Interviewer: This site on adenylate kinase mixes exposed greasy side chains with acidic and basic ones, so a binder has to cover the former without leaving the charges stranded.

The target sequence is: MKNKVVVIVGVPGVGSTTVTNKAIEELKKEGIEYKIVNFGTVMFEIAKEEGLVEHRDQLRKLPPEEQKRIQKLAGKKIAEMAKEFNIVVDTHSTIKTPKGYLPGLPAWVLEELNPDIIVLVEAENDEILMRRLKDETRQRDFESTEDIGEHIFMNRCAAMTYAVLTGATVKIIKNRDFLLDKAVQELIEVLK

The starting minibinder, 63 residues long, is: MTNEERDARVERIFEAGYTYIRALARRLQEDPTDESKQAYDQEGRAVILFLIRVIFTADALRN

Co-folded model of the target and the binder:
């Protein structure tokens, strides 16, 4: 039986890392193990090892052909790990830039990664805004609730496109205020 | 009102607001009905929107 490759994504402030860590911890008690891998971290490690970057923020400054090559290598490395482990890939469905949204999992990554499940962790737009406001003291420009909603919409559209290309299922998990245990339990059921 | 006094008042308002939402969430978890879900969704969202207004009002009034 092949190990699972599960992609988990969510906009900043949605709490996807917390939901994921807690679900994996509980599954381990049941004898089901997952490795959590951050896609950007794998890219960074490869690029640093090749002497292309010193710091993570330099990844975007690489020529587009180099970024594509590193993305493919990261996907391949994770697929090799999946031969031995169930993998949760912590990444982005889309990346919001001043020039628009980029796919977080372009075709050349999906070909290597071949996820079985794509999990979208969501919350209400205003819940996300409040979490961002409380997490920062005073001095950040914040997306409006409308902008957050647009990003979530774009993430869903992208996730379904990834599903069309891979045959993966797309599961939305709502991490609502003070209902974390429910979100964690939903993810546990997905990962079993 | 000083910035410090305003910040302290904002903090107390947040504490009260989230205590109320937590109670709504607990009610929903312990007694999941259409009514408890609706209370969490409607009243909880109203509180969050109010807290957002409190933050932006406080920011606009800073000296």
């Amino acid at each position: 039986m092949k190990n699972k490759v599960v992609v988990i994504v969510g906009v900043p402030g949605v709490g996807s890392t917390t939901v994921t860590n807690k679900a994996i911890e509980e599954l381990k008690k049941e004898g089901i193990e997952y490795k959590i891998v951050n896609f950007g971290t794998v890219m960074f490690e490869i690029a640093k090892e090749e002497g292309l970057v010193e710091h993570r923020d330099q990844l975007r400054k690489l020529p587009p052909e180099e970024q594509k090559r590193i993305q493919k290598l990261a996907g391949k490395k994770i697929a090799e790990m999946a031969k031995e482990f169930n993998i949760v890939v912590d990444t982005h469905s889309t990346i919001k830039t001043p020039k628009g949204y980029l796919p977080g999992l372009p075709a050349w990554v999906l070909e290597e990664l071949n996820p079985d499940i794509i999990v979208l962790v969501e919350a209400e737009n205003d819940e996300i805004l409040m979490r961002r406001l409380k997490d920062e003291t005073r001095q950040r420009d914040f997306e409006s609730t409308e902008d957050i909603g647009e990003h979530i919409f774009m993430n869903r559209c992208a996730a379904m496109t990834y599903a069309v290309l891979t045959g993966a299922t797309v599961k939305i998990i709502k991490n609502r205020d003070f209902l974390l245990d429910k979100a964690v339990q939903e993810l546990i059921e997905v990962l079993k | 009102m000083t910035n410090e006094e305003r910040d302290a008042r904002v903090e107390r308002i947040f504490e009260a607001g989230y205590t109320y939402i937590r109670a709504l969430a607990r009610r929903l978890q312990e007694d999941p009905t259409d009514e408890s879900k609706q209370a969490y969704d409607q009243e909880g969202r109203a509180v969050i929107l109010f807290l957002i207004r409190v933050i932006f009002t406080a920011d606009a009034l800073r000296n």

What kind of evidence are we discussing?

Designer: Every structure and binding effect here is computed, and none is an experimental measurement. Each mutant is compared with the reference, the best design up to that point. Mutations are always in the binder.

Interviewer: Binder Asp41, on helix 2, forms a salt bridge with target Arg176. Is Asp41 to Ala worth it?

Designer: Probably not; binding is predicted to fall sharply, and the mutant cannot be placed reliably on the target. Alanine has no charge to offer Arg176, which suggests that this ion pair helps anchor the binder. The starting design remains the reference.

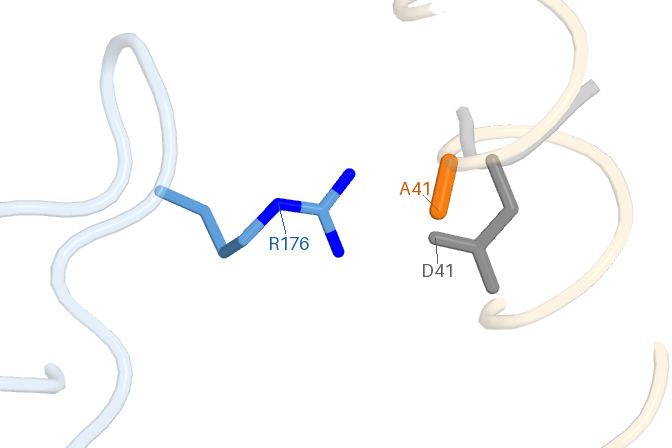
Asp41 to Ala, overlaid on the reference pose, with the old side chain gray, the new one orange and target Arg176 blue. Throughout, dashed lines are the polar contacts of just the one model drawn; a bond that most other predictions lack is treated as absent in the text.

Interviewer: On helix 1, binder Phe14 rests against target Met130. Would you expect Phe14 to Tyr to loosen the hold?

Designer: No, it is predicted to tighten it, and this becomes the reference. Tyr14 keeps Met130 and also reaches target Lys134. That lysine loses its contact with binder Tyr18 but pairs with binder Glu11, while binder Ile48 picks up target Glu127. A ring with a polar tip may suit this border between greasy and charged surface.

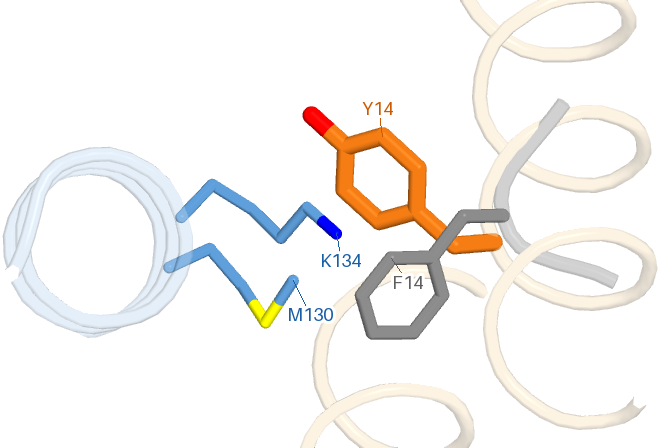
Phe14 to Tyr, with target Met130 and Lys134.

Interviewer: So Glu11 pairs with target Lys134, and binder Arg22 lies against target Phe178. Does the mutant with Glu11 to Trp and Arg22 to Ile bind less well than the reference?

Designer: Yes, less well in the prediction, so neither is kept. Ile22 still meets Phe178, but Trp11 finds no lasting partner. The lost salt bridge may contribute, though the two mutations aren't tested separately.

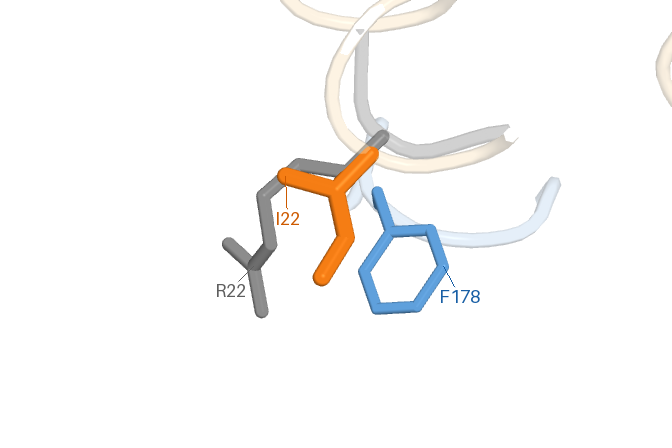
Arg22 to Ile, with target Phe178.

Interviewer: On helix 2, Arg45 bridges to target Glu124 and Asp126, and Ile48 touches target Asp126, Glu127 and Met130. Should I expect Arg45 to Ala with Ile48 to Arg to leave binding intact, or change it?

Designer: Change it, for the better, as modelled. Both join Tyr14 in the reference. Ala45 only grazes Asp126, but Arg48 keeps the isoleucine's contacts and forms salt bridges with target Asp126, Glu127 and Asp177. Arginine's hydrocarbon stem can pack while its tip engages acids, which plausibly outweighs having the target's positive Arg176 nearby.

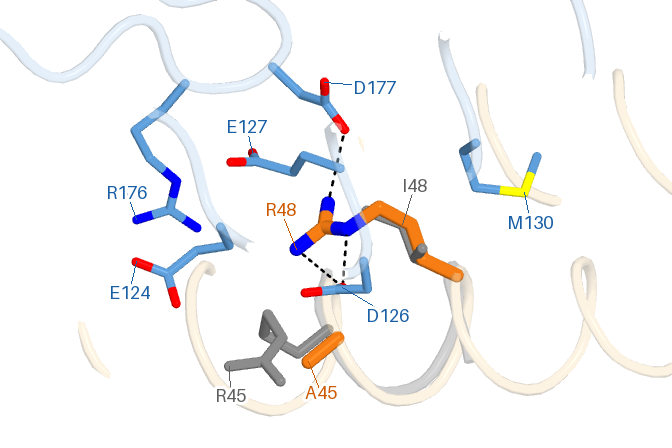
Ile48 to Arg and Arg45 to Ala, with target Glu124, Asp126, Glu127, Met130, Arg176 and Asp177.

Interviewer: On helix 1, Ala25 skims target Asp177, Phe178 and Leu179, and binder Leu28 just reaches that leucine. Is Ala25 to Leu with Leu28 to Glu worthwhile?

Designer: Probably not; predicted binding falls, and the reference stands. Leu25 settles against Phe178 and Leu179, while Glu28 has no stable contact. Helix 2 gains some packing, but binder Tyr18 loses target Met130 and binder Gln29 loses Leu179. Extra bulk might shift the binder's seating, though the glutamate could also be responsible.

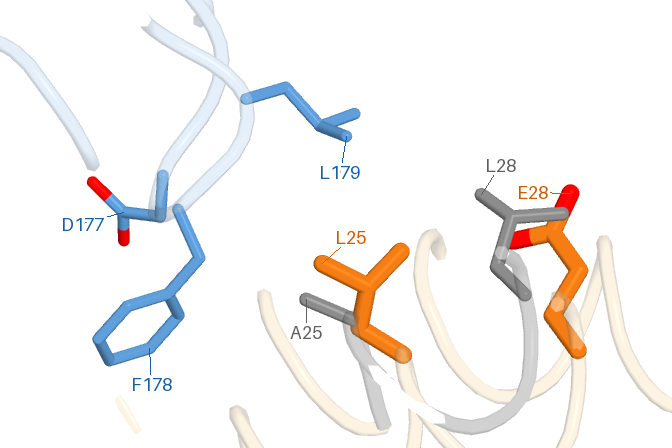
Ala25 to Leu and Leu28 to Glu, with target Asp177, Phe178 and Leu179.

Interviewer: Take that lightly touching Ala25 again, along with helix 2's Leu51, which sits on target Met130. Would Ala25 to Arg with Leu51 to Phe loosen the hold?

Designer: Yes, the predicted hold loosens greatly, and both are dropped. No dependable bound arrangement emerges. Both side chains grow, so crowding is plausible, but I can't assign it to either one.

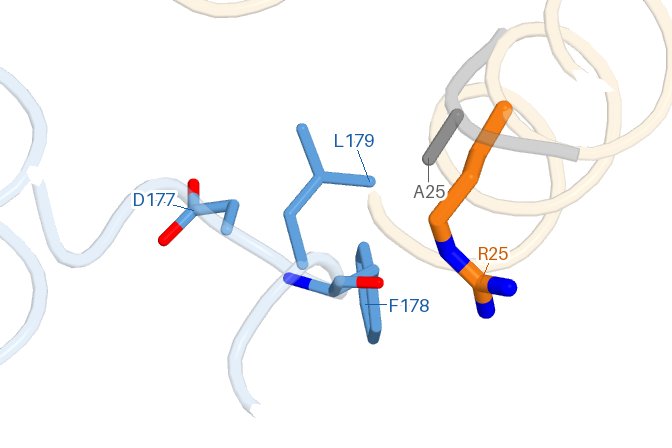
Ala25 to Arg, overlaid on the reference pose, with target Asp177, Phe178 and Leu179.

Interviewer: Binder Arg48 engages the target's acidic cluster, and a turn along, Ile52 contacts target Asp126, Leu129 and Met130. Does the mutant with Arg48 to Tyr and Ile52 to Val bind less well?

Designer: Yes, far less well by prediction, so it is set aside. Tyr48 still packs and hydrogen-bonds to target Asp177, but the arginine's salt bridges vanish, as does the one from binder Glu11 to target Lys134. Val52 no longer reaches Asp126. Removing a positive charge from among acids is the likeliest cost, although the valine may add to it.

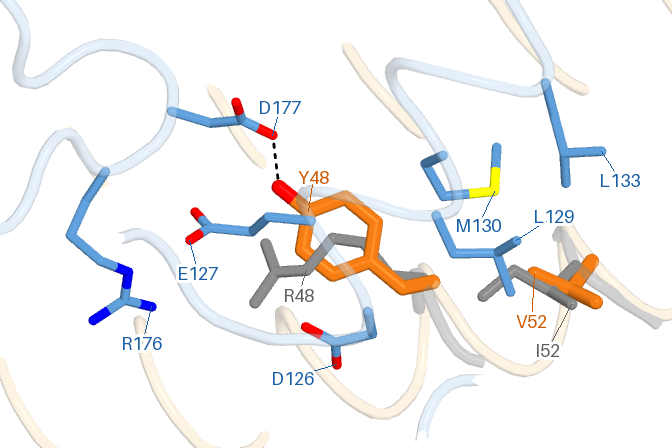
Arg48 to Tyr and Ile52 to Val, with target residues including Asp126, Glu127, Leu129, Met130 and Asp177.

Interviewer: Back to Leu51, against target Met130. Should Leu51 to Val leave binding intact, or change it?

Designer: Leave it about intact, as computed, so the reference keeps leucine. Val51 still touches Met130. Binder Ile55 loses that methionine, but other contacts appear, including a hydrogen bond from binder Tyr14 to the Met130 backbone. A smaller hydrophobic residue seems sufficient here.

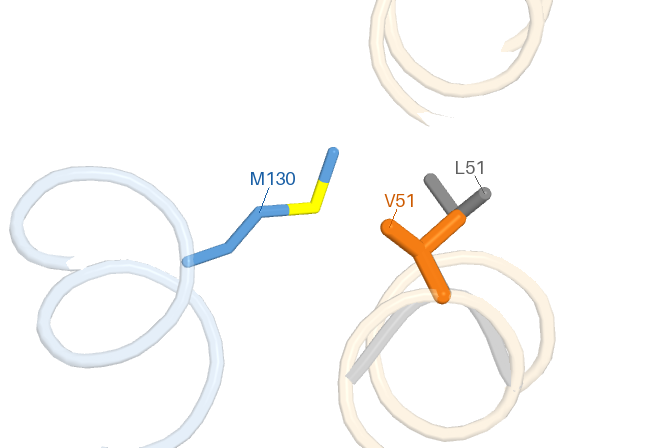
Leu51 to Val, with target Met130.

Interviewer: Binder Tyr14 covers target Met130 and Lys134, and Arg22 leans on target Phe178. Is Tyr14 to Ile with Arg22 to Trp worth it?

Designer: Not for binding; little change is expected, and neither is adopted. Ile14 only brushes Lys134, which loses binder Glu11 and regains binder Tyr18. Trp22 stays on Phe178. The tryptophan might offset losses around position 14, but the contacts don't settle that.

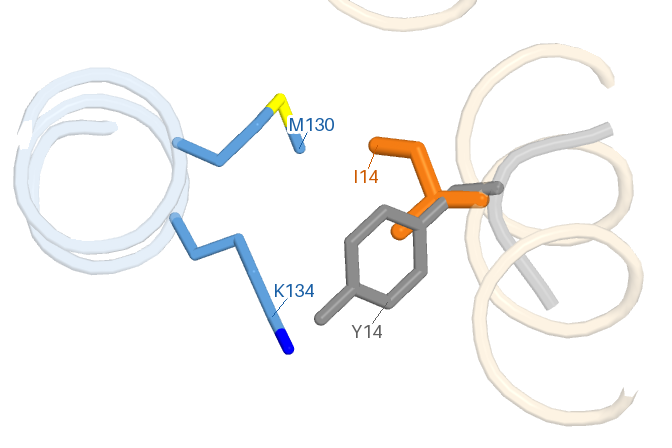
Tyr14 to Ile, with target Met130 and Lys134.

Interviewer: On helix 2, Ala45 hardly reaches target Asp126, and binder Asp59 has no regular partner. Would you expect Ala45 to Arg with Asp59 to Glu to loosen the hold?

Designer: No, the modelled hold is essentially unchanged, and the reference stays. Arg45 regains its bridge to Asp126, while Glu59 remains unengaged. With binder Arg48 already serving that acid, another arginine may add little.

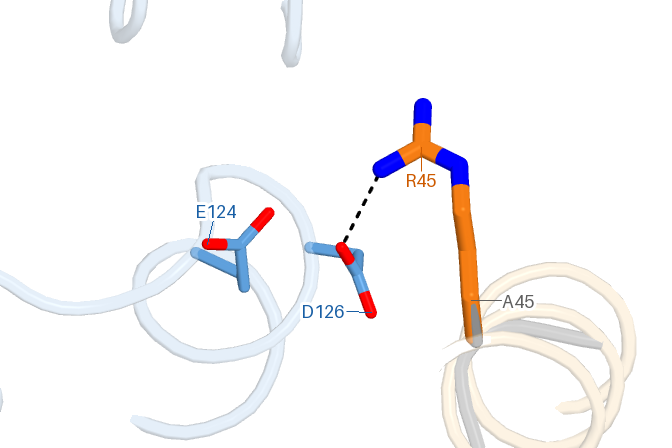
Ala45 to Arg, with target Glu124 and Asp126.

Interviewer: Consider Arg22 alone, on target Phe178. Does the Arg22 to Leu mutant bind less well than the reference?

Designer: No, about as well in the prediction, though it doesn't replace the reference. Leucine meets Phe178, just as arginine, isoleucine and tryptophan do. That contact apparently calls for hydrocarbon surface and doesn't depend on charge.

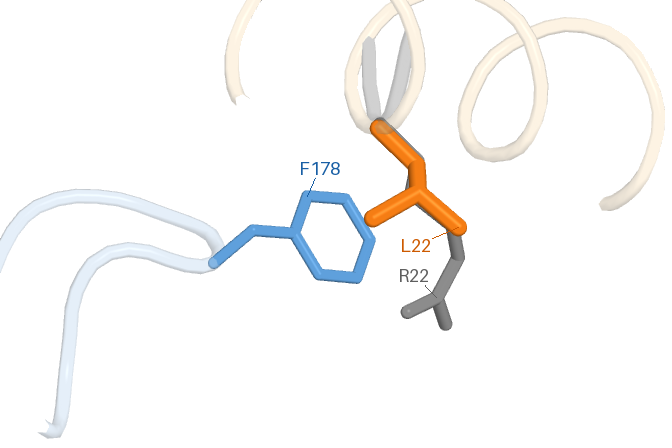
Arg22 to Leu, with target Phe178.

Interviewer: Leu49, on helix 2, makes glancing contact with target Asp126. Should I expect Leu49 to Arg to preserve binding, or change it?

Designer: Preserve it, according to the prediction, and Leu49 stays. Arg49 makes no persistent contact with the target. Being near an acid evidently doesn't guarantee a salt bridge.

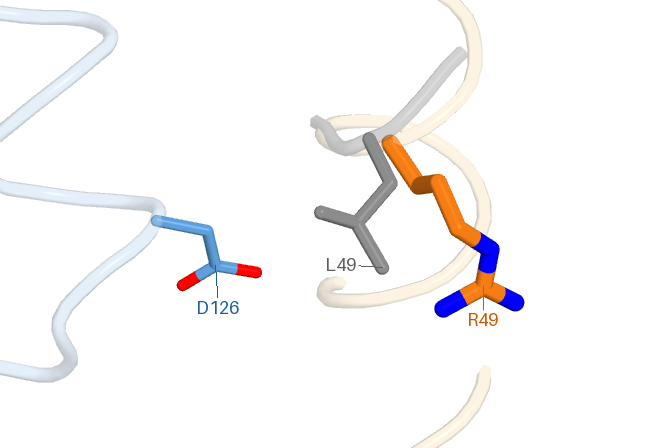
Leu49 to Arg, with target Asp126.

Interviewer: Tyr18, on helix 1, spans target Met130 and Phe178. Is Tyr18 to Ala worth making?

Designer: Probably not; binding is predicted to fall, so tyrosine stays. Ala18 loses Met130 and scarcely reaches Phe178, although binder Ala25 packs more closely on target Leu179. The large ring probably links two hydrophobic patches that a methyl group cannot span.

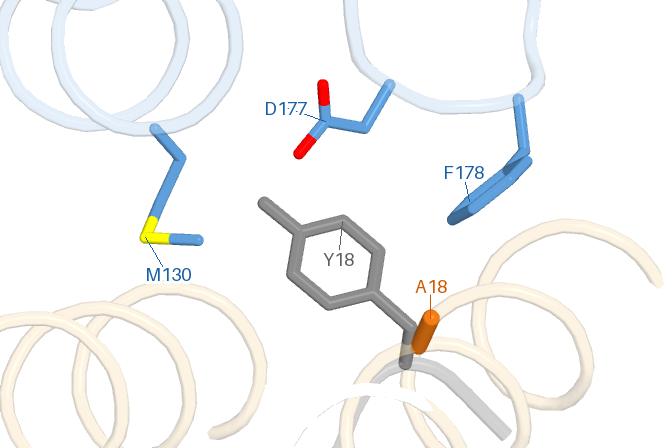
Tyr18 to Ala, with target Met130, Asp177 and Phe178.

Interviewer: Tyr40, on helix 2, lies against target Arg176 and Leu179 and hydrogen-bonds to the backbone of target Asp177. Would Tyr40 to Glu loosen the hold?

Designer: Yes, a severe loosening is predicted, and the mutation is not kept. There is no trustworthy bound structure to inspect. Glutamate might look like a partner for Arg176, but it presumably can't replace the ring's packing and its hydrogen bond to this loop.

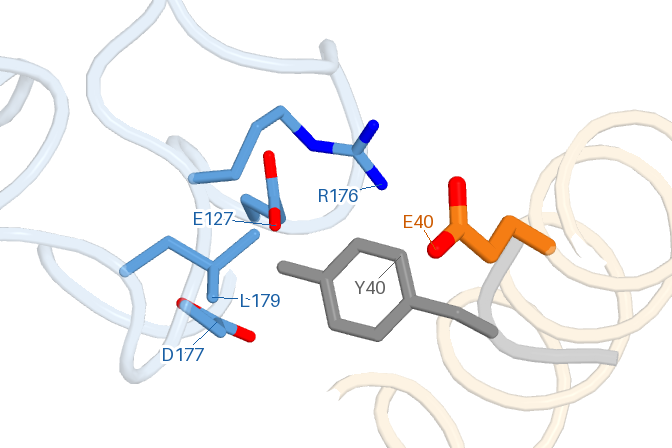
Tyr40 to Glu, overlaid on the reference pose, with target Glu127, Arg176, Asp177 and Leu179.

Interviewer: Tyr18 touches target Met130 and Phe178, and farther along helix 1, Gln29 meets target Leu179. Does the mutant with Tyr18 to His and Gln29 to Val bind less well?

Designer: Yes, much less well as modelled, so neither carries forward. His18 keeps Phe178 but loses Met130, as binder Arg48 also does, and Val29 only skims Leu179. Thinner coverage of both hydrophobic patches is a likely reason, with each mutation's share unknown.

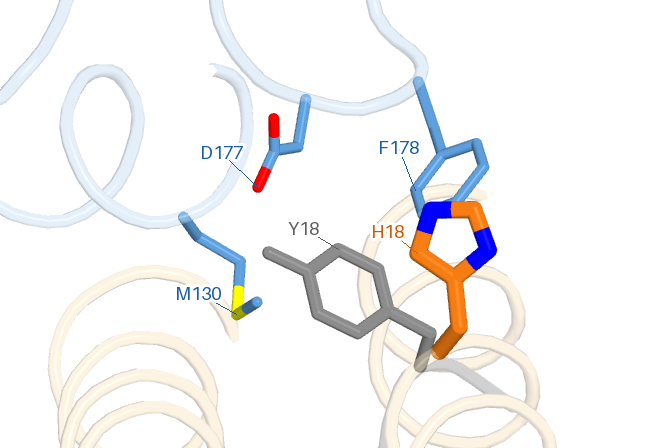
Tyr18 to His, with target Met130, Asp177 and Phe178.

Interviewer: Asn3, at the start of helix 1, has no consistent target contact. Should Asn3 to Asp leave binding intact, or change it?

Designer: Predicted binding stays intact, and the reference is unchanged. Asp3 doesn't engage the target either, so the added charge is probably too remote to matter.

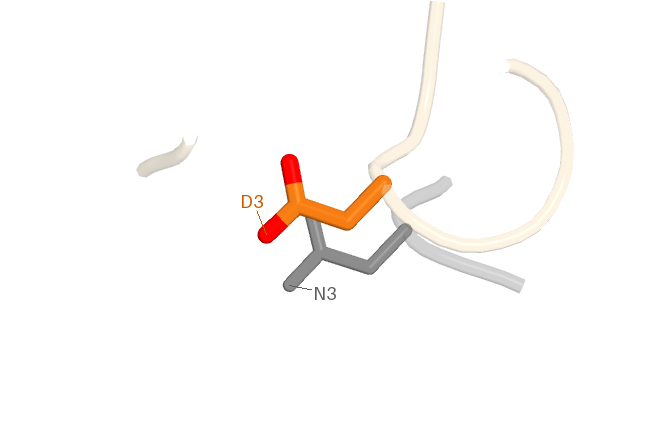
Asn3 to Asp, with no target residue close enough to be drawn.

Interviewer: On helix 2, Gly44 just grazes target Asp126, and Ile55 rests on target Met130 and Leu133. Is Gly44 to Asp with Ile55 to Lys worth it?

Designer: Probably not; predicted binding drops steeply, with no reliable placement of the binder, and both are discarded. Asp44 would put an acid beside an acid, and Lys55 would bring charge onto a greasy patch. Either could account for the loss.

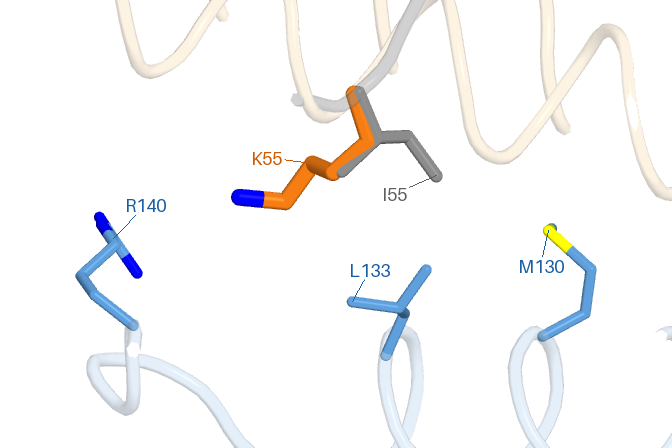
Ile55 to Lys, overlaid on the reference pose, with target Met130, Leu133 and Arg140.

Interviewer: Which design comes out best overall?

Designer: The one carrying Phe14 to Tyr, Arg45 to Ala and Ile48 to Arg. It is predicted to bind far better than the start, with a confidently modelled interface.

Its sequence is: MTNEERDARVERIYEAGYTYIRALARRLQEDPTDESKQAYDQEGAAVRLFLIRVIFTADALRN

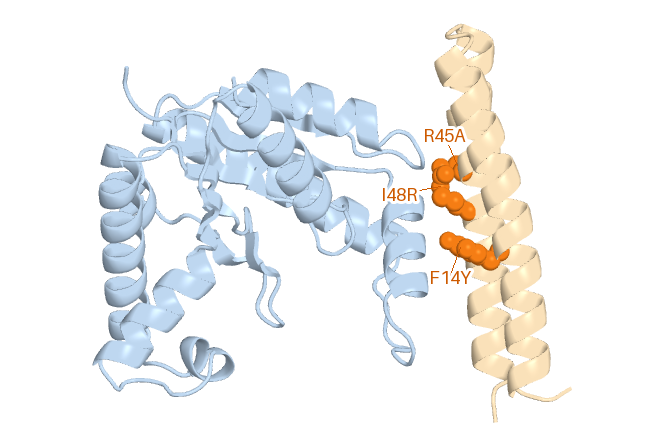
The whole final complex, with the target pale blue, the binder pale orange and the side chains that differ from the start as orange spheres.

Interviewer: What does this target want from a binder?

Designer: The predictions favor matched charges around a well-covered hydrophobic surface. On the binder, that means arginine at 48 among target Asp126, Glu127 and Asp177, an acid at 41 facing target Arg176, and tyrosine at 40 against that arginine's loop. They also favor tyrosine at 18, spanning target Met130 and Phe178, and tyrosine over phenylalanine at 14. Aliphatic side chains at binder positions 51, 52 and 55 complete the cover over Met130.

Binder positions 3, 22, 45, 49 and 59 look tolerant, at least for the residues considered. Avoid removing the charge at 41, shrinking the ring at 18 or trading the ring at 40 for an acid. Less certainly, because those mutations come in pairs, the predictions also discourage a neutral residue at 48, extra bulk at 25 or 51, an acid at 44 and a charge at 55.